Scientist: A glutamate at the end of a helix stands out on this target, a TetR-family transcriptional regulator from Bacillales, because binder side chains crowd around it.

The target sequence is: MARSKEFEINDVLDKAIHLFWEQGYEKTSMQNLVEHMGIHKRSMYDTFGDKHSLYLKALERCVNTTEEKLLKKVEEAPTIKGAIRKLLESSLEYEDMERKGCLVVNCATELALRDDLASNQVKRNFESTQAILVDLIQNGQASGELSTHPDAKTLAMVIFNLWIGIRVQARVVTDYAELYAMIDGALELLE

The starting minibinder is: MSLAAFLSSLFGSSSSRAAQRAAAKRYLKELGQMMYKIQIRMRRFELRARQGDPDADLDSPEFQEYIREFARLQEEAREVREFLRRV

Structure prediction before any mutation:
Amino acid sequence: MARSKEFEINDVLDKAIHLFWEQGYEKTSMQNLVEHMGIHKRSMYDTFGDKHSLYLKALERCVNTTEEKLLKKVEEAPTIKGAIRKLLESSLEYEDMERKGCLVVNCATELALRDDLASNQVKRNFESTQAILVDLIQNGQASGELSTHPDAKTLAMVIFNLWIGIRVQARVVTDYAELYAMIDGALELLE
Amino acid sequence: MSLAAFLSSLFGSSSSRAAQRAAAKRYLKELGQMMYKIQIRMRRFELRARQGDPDADLDSPEFQEYIREFARLQEEAREVREFLRRV
Repeated sequence: MARSKEFEINDVLDKAIHLFWEQGYEKTSMQNLVEHMGIHKRSMYDTFGDKHSLYLKALERCVNTTEEKLLKKVEEAPTIKGAIRKLLESSLEYEDMERKGCLVVNCATELALRDDLASNQVKRNFESTQAILVDLIQNGQASGELSTHPDAKTLAMVIFNLWIGIRVQARVVTDYAELYAMIDGALELLE
Repeated sequence: MSLAAFLSSLFGSSSSRAAQRAAAKRYLKELGQMMYKIQIRMRRFELRARQGDPDADLDSPEFQEYIREFARLQEEAREVREFLRRV
């Protein structure tokens, strides 16, 4: 039996994610993609369509893998405050050559104002992360683990923006000690 | 487990109000932790379903059990909060 097309497709998509992350959508050519992904141009068109369709599939995979990783880490935390810490710290985890989560942020600044389909994917990622935070904070406030002030939606928005900001700063900061200290400070405010 | 069963397992019928309040507060935190983990598992299940995983059917007994368990924990937590308001 042939191997799963989803498995092979996902390996190729990960290469596309990396190139789009590195060069951006506009500066990446179909020829760049052919060379980087290691598949024939005809196969790329037959499987993914044009550059725009490929980008949307790459973005969808990035959104899904980021969400899956985040949910797993949050589930492993023994406390709600610990779950929020793991969510914030997830922005500082870089495996060797992987920066897959960054494509969503790049998309937000590059394409979202001009591309409704790309915008919808970014919006889904942001809304999913915000919903996780609201649930965690509401549970923590109701159980007494977290302070009841400010309200859960407000606090979730604050933490969500820290999550975004950490992802941006992590690209340029060489010493992460200050970013971890900021996470510590944010968690102290949840008391 | 109910709040009454939890307190009975720790103190029997002869504990102080202060000790019972402290135990109830601790139990409420444990319920909160259990509830958020179920919510996260439900979101992971929904993500698998969205990605087309044939084993992730939202009408399945597995997913329906998550819904029932979360509802049960919510009711227990409500009862503990009512107890804490009265004492």

Colleague: That is target E75. The binder lays its second helix across the site, with Y36 and I40 on nonpolar patches and arginines beside the acidic E67, E75 and D135. Every structure and outcome here is computed, with no laboratory measurement behind it.

Scientist: Should I prioritize the binder edits K29→S, K37→E, L47→Q and Q51→N?

Colleague: No, predicted binding falls sharply, and no reliable bound arrangement emerges. In the starting design, K37 hydrogen-bonds to the backbone of target E75 and A77, which glutamate cannot do as a donor. L47 rests on target N64, E67 and E68, Q51 on N64, and K29 only grazes the target. Any of the edits could contribute.

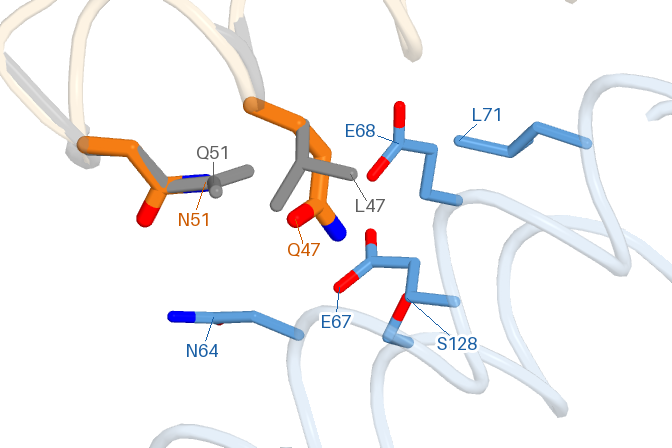
L47→Q and Q51→N, laid onto the earlier pose near target N64, E67 and E68, with old side chains gray, new ones orange and target residues blue. Each close-up shows one of several predicted models, with close polar atoms joined by dashes; the discussion ignores those that don't recur across predictions.

Scientist: Does the binder bind better with Q51→N and R81→F?

Colleague: No, it is predicted to be far worse, with no dependable placement. Asparagine may be too short to reach target N64, while phenylalanine removes a charge from the binder's third helix near target A142. Such modest contacts don't readily explain so large a loss.

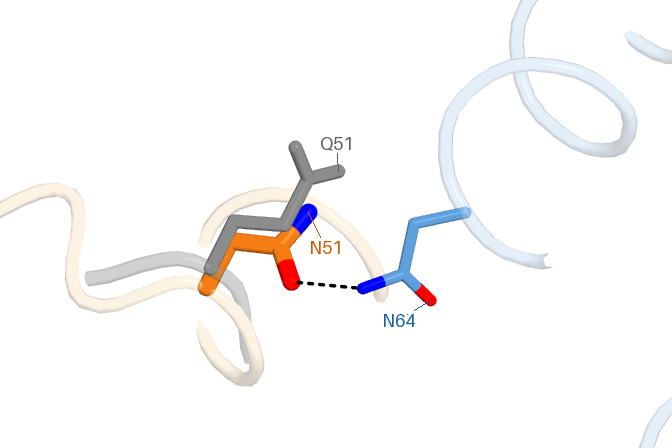
Q51→N beside target N64.

Scientist: Are L28→Y and K37→Y neutral for binding?

Colleague: No, they are predicted to be very detrimental, leaving the binder's position uncertain. Tyrosine may crowd target S143, where L28 sits, and is a stiff substitute for a lysine reaching to the target backbone.

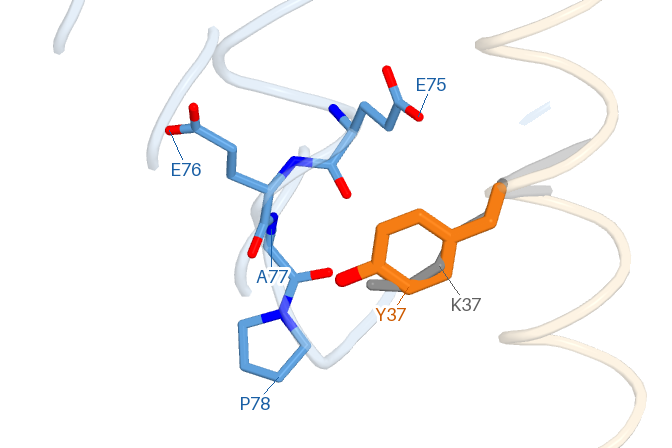
K37→Y, laid onto the earlier pose near target E75, E76, A77 and P78.

Scientist: Hypothetically, would I40→R with L47→M make binding worse or better?

Colleague: Much worse, by prediction, and the complex is unresolved. I40 nestles against target L71, V74 and E75. Arginine might seem suited to that glutamate, but it probably puts a charge where nonpolar packing is needed. Methionine at 47 is milder chemically, though its effect isn't separable.

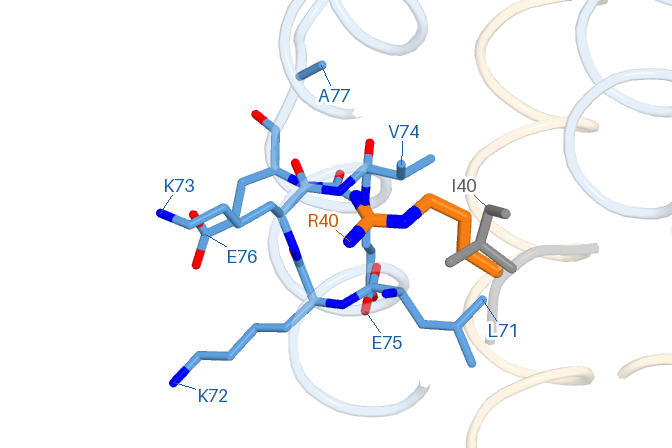
I40→R, laid onto the earlier pose near target L71, V74 and E75.

Scientist: Do Y36→D and R43→H disrupt association?

Colleague: Yes, the predicted disruption is severe, with no trustworthy bound structure. Y36 fills a pocket lined by target T79, I80, A83, L136 and N139, and hydrogen-bonds to the backbone of A77 and T79. Aspartate is small and charged for that space. Histidine also probably cannot keep R43's salt bridge to target D135.

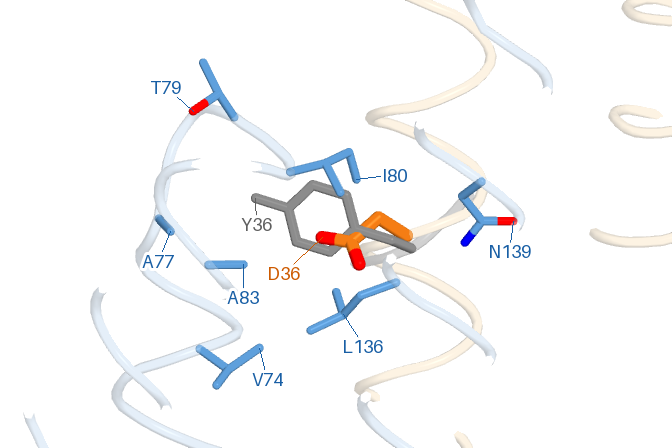
Y36→D among target I80, A83, L136 and N139.

Scientist: Assess whether L28→Y with Q39→S damages binding.

Colleague: It does; predicted binding suffers badly, and the binder finds no convincing position. Q39 lies against target D135 and hydrogen-bonds to N139, which serine may be too short to do. Tyrosine at 28 is again a suspect too.

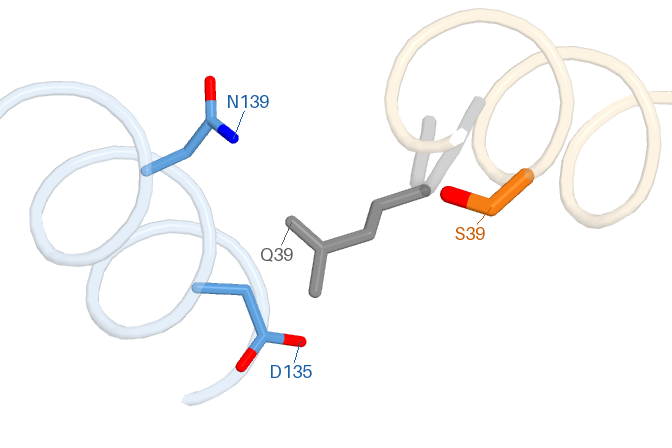
Q39→S near target D135 and N139.

Scientist: Is a design with Y36→R, R44→E, L47→Q and R50→M worth prioritizing?

Colleague: No, expected binding drops steeply, and no credible complex forms. The pocket's aromatic ring becomes a charged chain, and the salt bridges from R44 to target E75 and R50 to E67 become impossible. Glutamate at 44 may even repel E75.

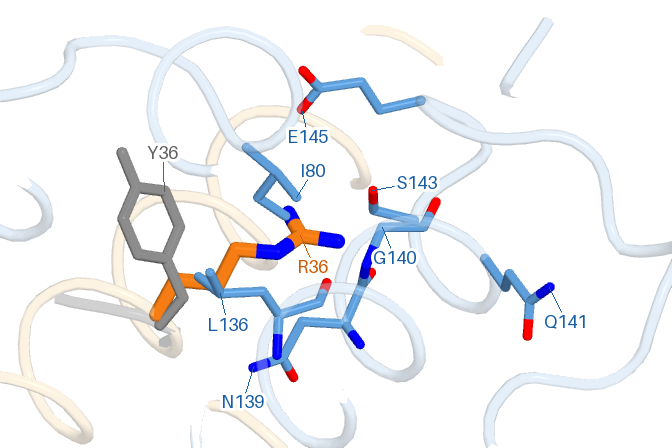
Y36→R, laid onto the earlier pose near target I80, L136 and N139.

Scientist: Does it bind better with G12→S, Q33→R, Y36→W and R44→M?

Colleague: Yes, predicted binding is better, and this becomes the current lead, carrying all four edits. W36 gives up tyrosine's backbone hydrogen bonds but keeps its packing and adds target V74 and A77. M44 trades the E75 salt bridge and K72 contact for packing on target L71 and E75. R33 brushes target P78 where glutamine rested on T79, and loop position 12 makes no lasting contact. A better-filled pocket is a plausible reason, but no edit is isolated.

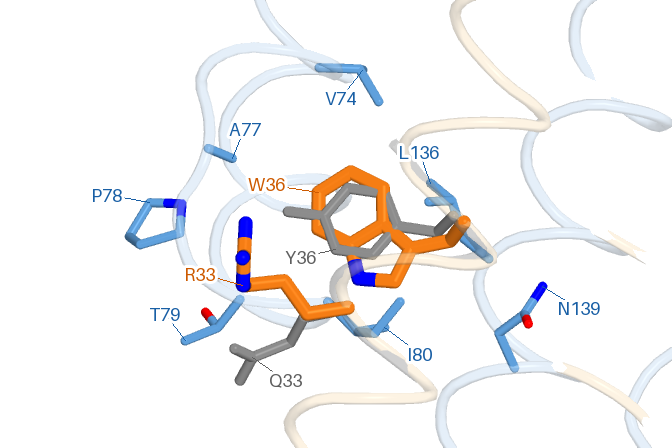
Y36→W and Q33→R beside target V74, P78, T79, I80 and L136.

Scientist: Are R41→Q and Q51→R neutral?

Colleague: No, they are computed to be far worse than the current lead. R51 keeps target N64 and gains a salt bridge to E68, and K29 settles on target S143. However, Q41 loses arginine's salt bridge to target E75, and K37 loses its bond to the A77 backbone. With R44 already replaced, R41 may be an especially important partner for E75.

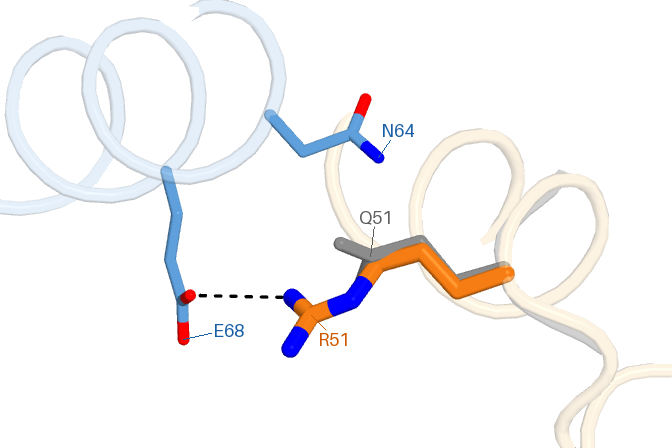
Q51→R beside target N64 and E68.

Scientist: Would L28→T, G32→P, W36→L and R81→Q make it worse or better?

Colleague: Worse, in the prediction. L36 touches target D135, L136 and N139 but leaves the V74 and I80 side of the pocket, and K37 loses both backbone bonds. T28 loosens from target S143, and Q81 leaves A142. P32 gains packing on target N139, A142 and S143, though proline can strain a helix, and R33 bonds to the P78 backbone. Those gains apparently don't compensate.

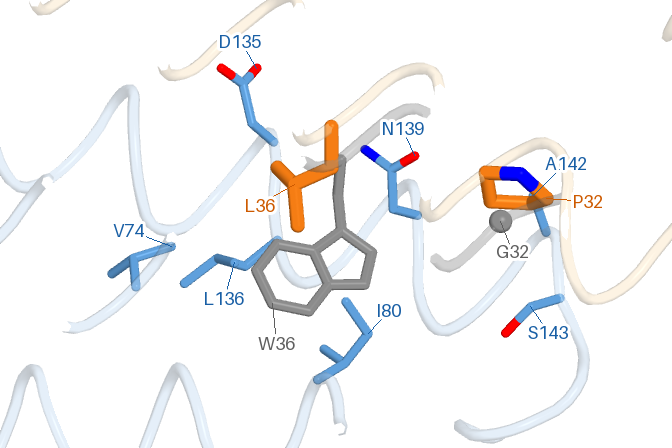
W36→L and G32→P near target V74, I80, L136, N139 and S143.

Scientist: Do K29→S and R43→K disrupt association?

Colleague: Yes, modelled association weakens. K43 keeps the salt bridge to target D135 and the L71 contact, but lies on I132 instead of A131. S29 retains only a glancing contact with target S143. Arginine's broad, flat tip may fit better, although these small shifts don't settle the cause.

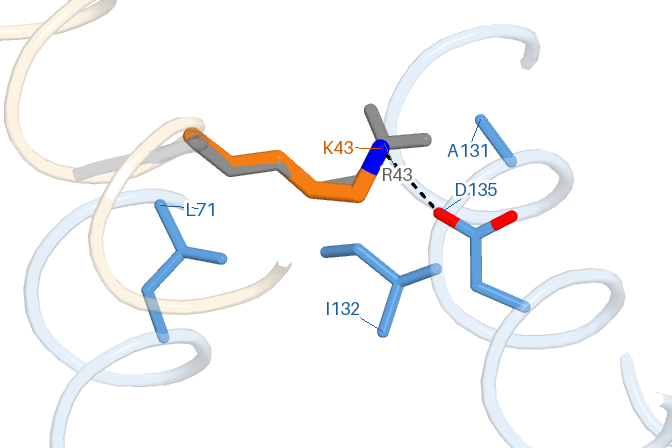
R43→K among target L71, A131, I132 and D135.

Scientist: Assess whether G32→N, R33→V, M35→T and W36→Q damage binding.

Colleague: They do; predicted binding suffers greatly. Of tryptophan's pocket contacts, Q36 keeps only target L136, and K37's backbone bonds vanish again. V33 leaves the target, and T35 skims target N139 as methionine did. N32 gains packing on target S143, and L47 and R50 engage N64, but the emptied pocket probably outweighs that.

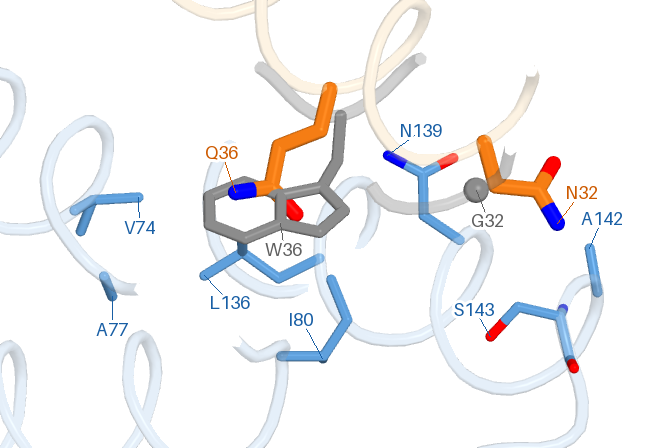
W36→Q and G32→N near target V74, I80, L136 and S143.

Scientist: Should I prioritize K29→L with F70→Y?

Colleague: Yes, predicted binding rises, and both edits join the current lead. Lysine only grazed the target's S143 to E145 stretch, whereas L29 packs against S143 and E145. In the third helix, Y70 loses phenylalanine's faint contact with target N139. Leucine's closer fit is the likelier cause, though neither edit appears alone.

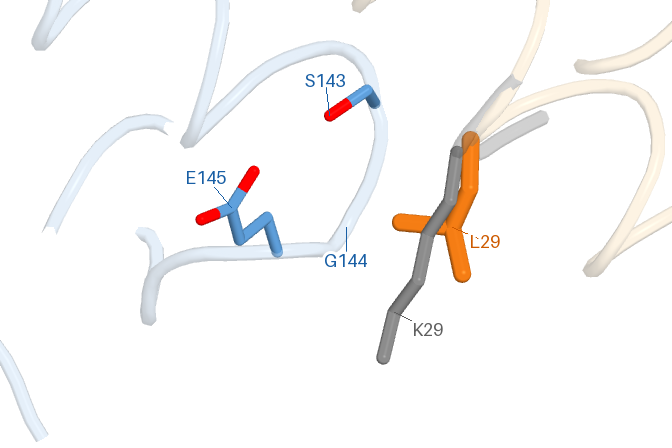
K29→L beside target S143, G144 and E145.

Scientist: Does it bind better with L29→V, G32→F, Q39→E and L47→F?

Colleague: No, it is expected to be far worse. E39 hydrogen-bonds to target N139 but brings a negative charge beside D135, a likely penalty. V29 loses target E145, while R43 slips off A131 and Q51 off N64. F47 keeps leucine's partners, and F32 adds packing on target N139, A142 and S143, so extra contact alone is no guarantee.

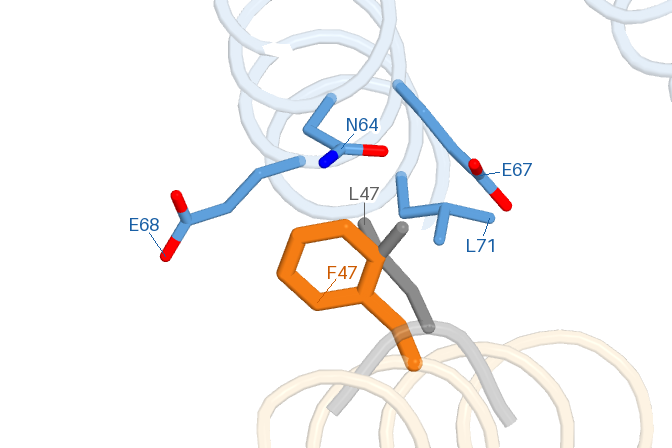
L47→F beside target N64, E67, E68 and L71.

Scientist: Are F63→Y and E65→A neutral?

Colleague: Yes, predicted binding is about the same, so the current lead stays. Both positions lie in the third helix and make no steady target contact before or after.

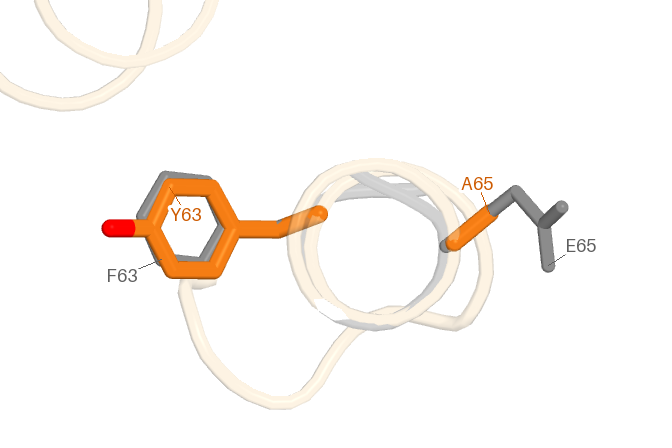
F63→Y and E65→A, with no target residue close enough to draw.

Scientist: Would L28→V, L29→V, Q39→N and R41→G make binding worse or better?

Colleague: Far worse, as modelled, with no reliable placement. Every side chain shrinks, plausibly retreating from target S143, E145 and D135. Glycine also removes R41's salt bridge to target E75 and may destabilize the helix.

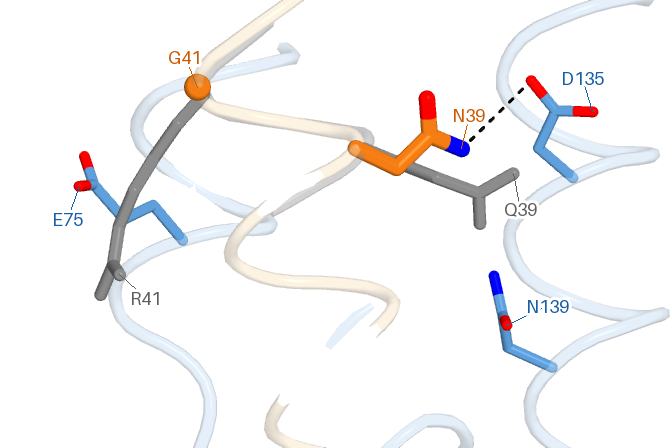
Q39→N and R41→G near target E75, D135 and N139.

Scientist: Do Q20→R and F45→V disrupt association?

Colleague: No, predicted association is essentially unaffected, and the current lead is kept. Both belong to the binding helix, but neither the old nor the new side chains hold any contact with the target.

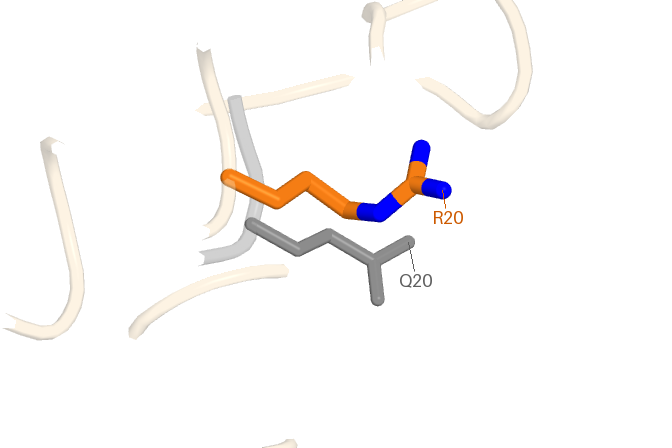
Q20→R, with no target residue near enough to show.

Scientist: Assess whether G32→K with Q39→Y damages binding.

Colleague: It does; computed binding falls heavily, and the bound arrangement is uncertain. G32 sits close to target N139 and S143, and Q39 rests on D135. Larger side chains at either spot may push the helix away.

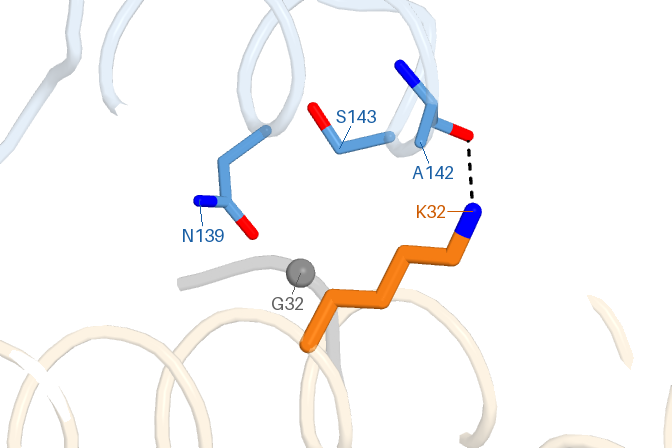
G32→K near target N139, A142 and S143.

Scientist: Which design is best overall?

Colleague: The one carrying G12→S, K29→L, Q33→R, Y36→W, R44→M and F70→Y. It is predicted to bind better than the start, with a confidently modelled interface.

Its sequence is: MSLAAFLSSLFSSSSSRAAQRAAAKRYLLELGRMMWKIQIRMRMFELRARQGDPDADLDSPEFQEYIREYARLQEEAREVREFLRRV

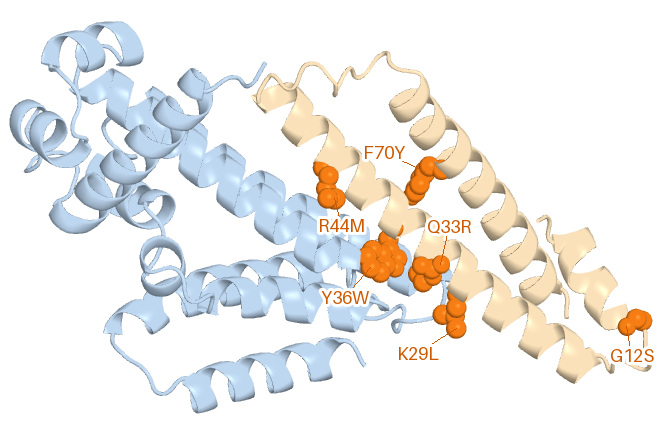
The final complex, with the target pale blue, the binder pale orange and side chains that differ from the start as orange spheres.

Scientist: What does this target want from a binder?

Colleague: The predictions favor a helix with a large aromatic at 36, tryptophan in the best design, filling the target pocket around V74, I80 and L136. They favor nonpolar packing around it: I40 and M44 on target L71 and E75, L47 on N64, E67 and E68, and L28 and L29 by S143. Long basic side chains supply the polar links, with K37 to the target backbone, R41 to E75, R43 to D135 and R50 to E67. Glutamine suits 39 and 51, and glycine suits 32.

They disfavor smaller or charged residues at 36, charge at 40, acids beside target E75 or D135, bulk at 32, and giving up K37 or R41. Because the edits come in groups, each of these preferences is an inference.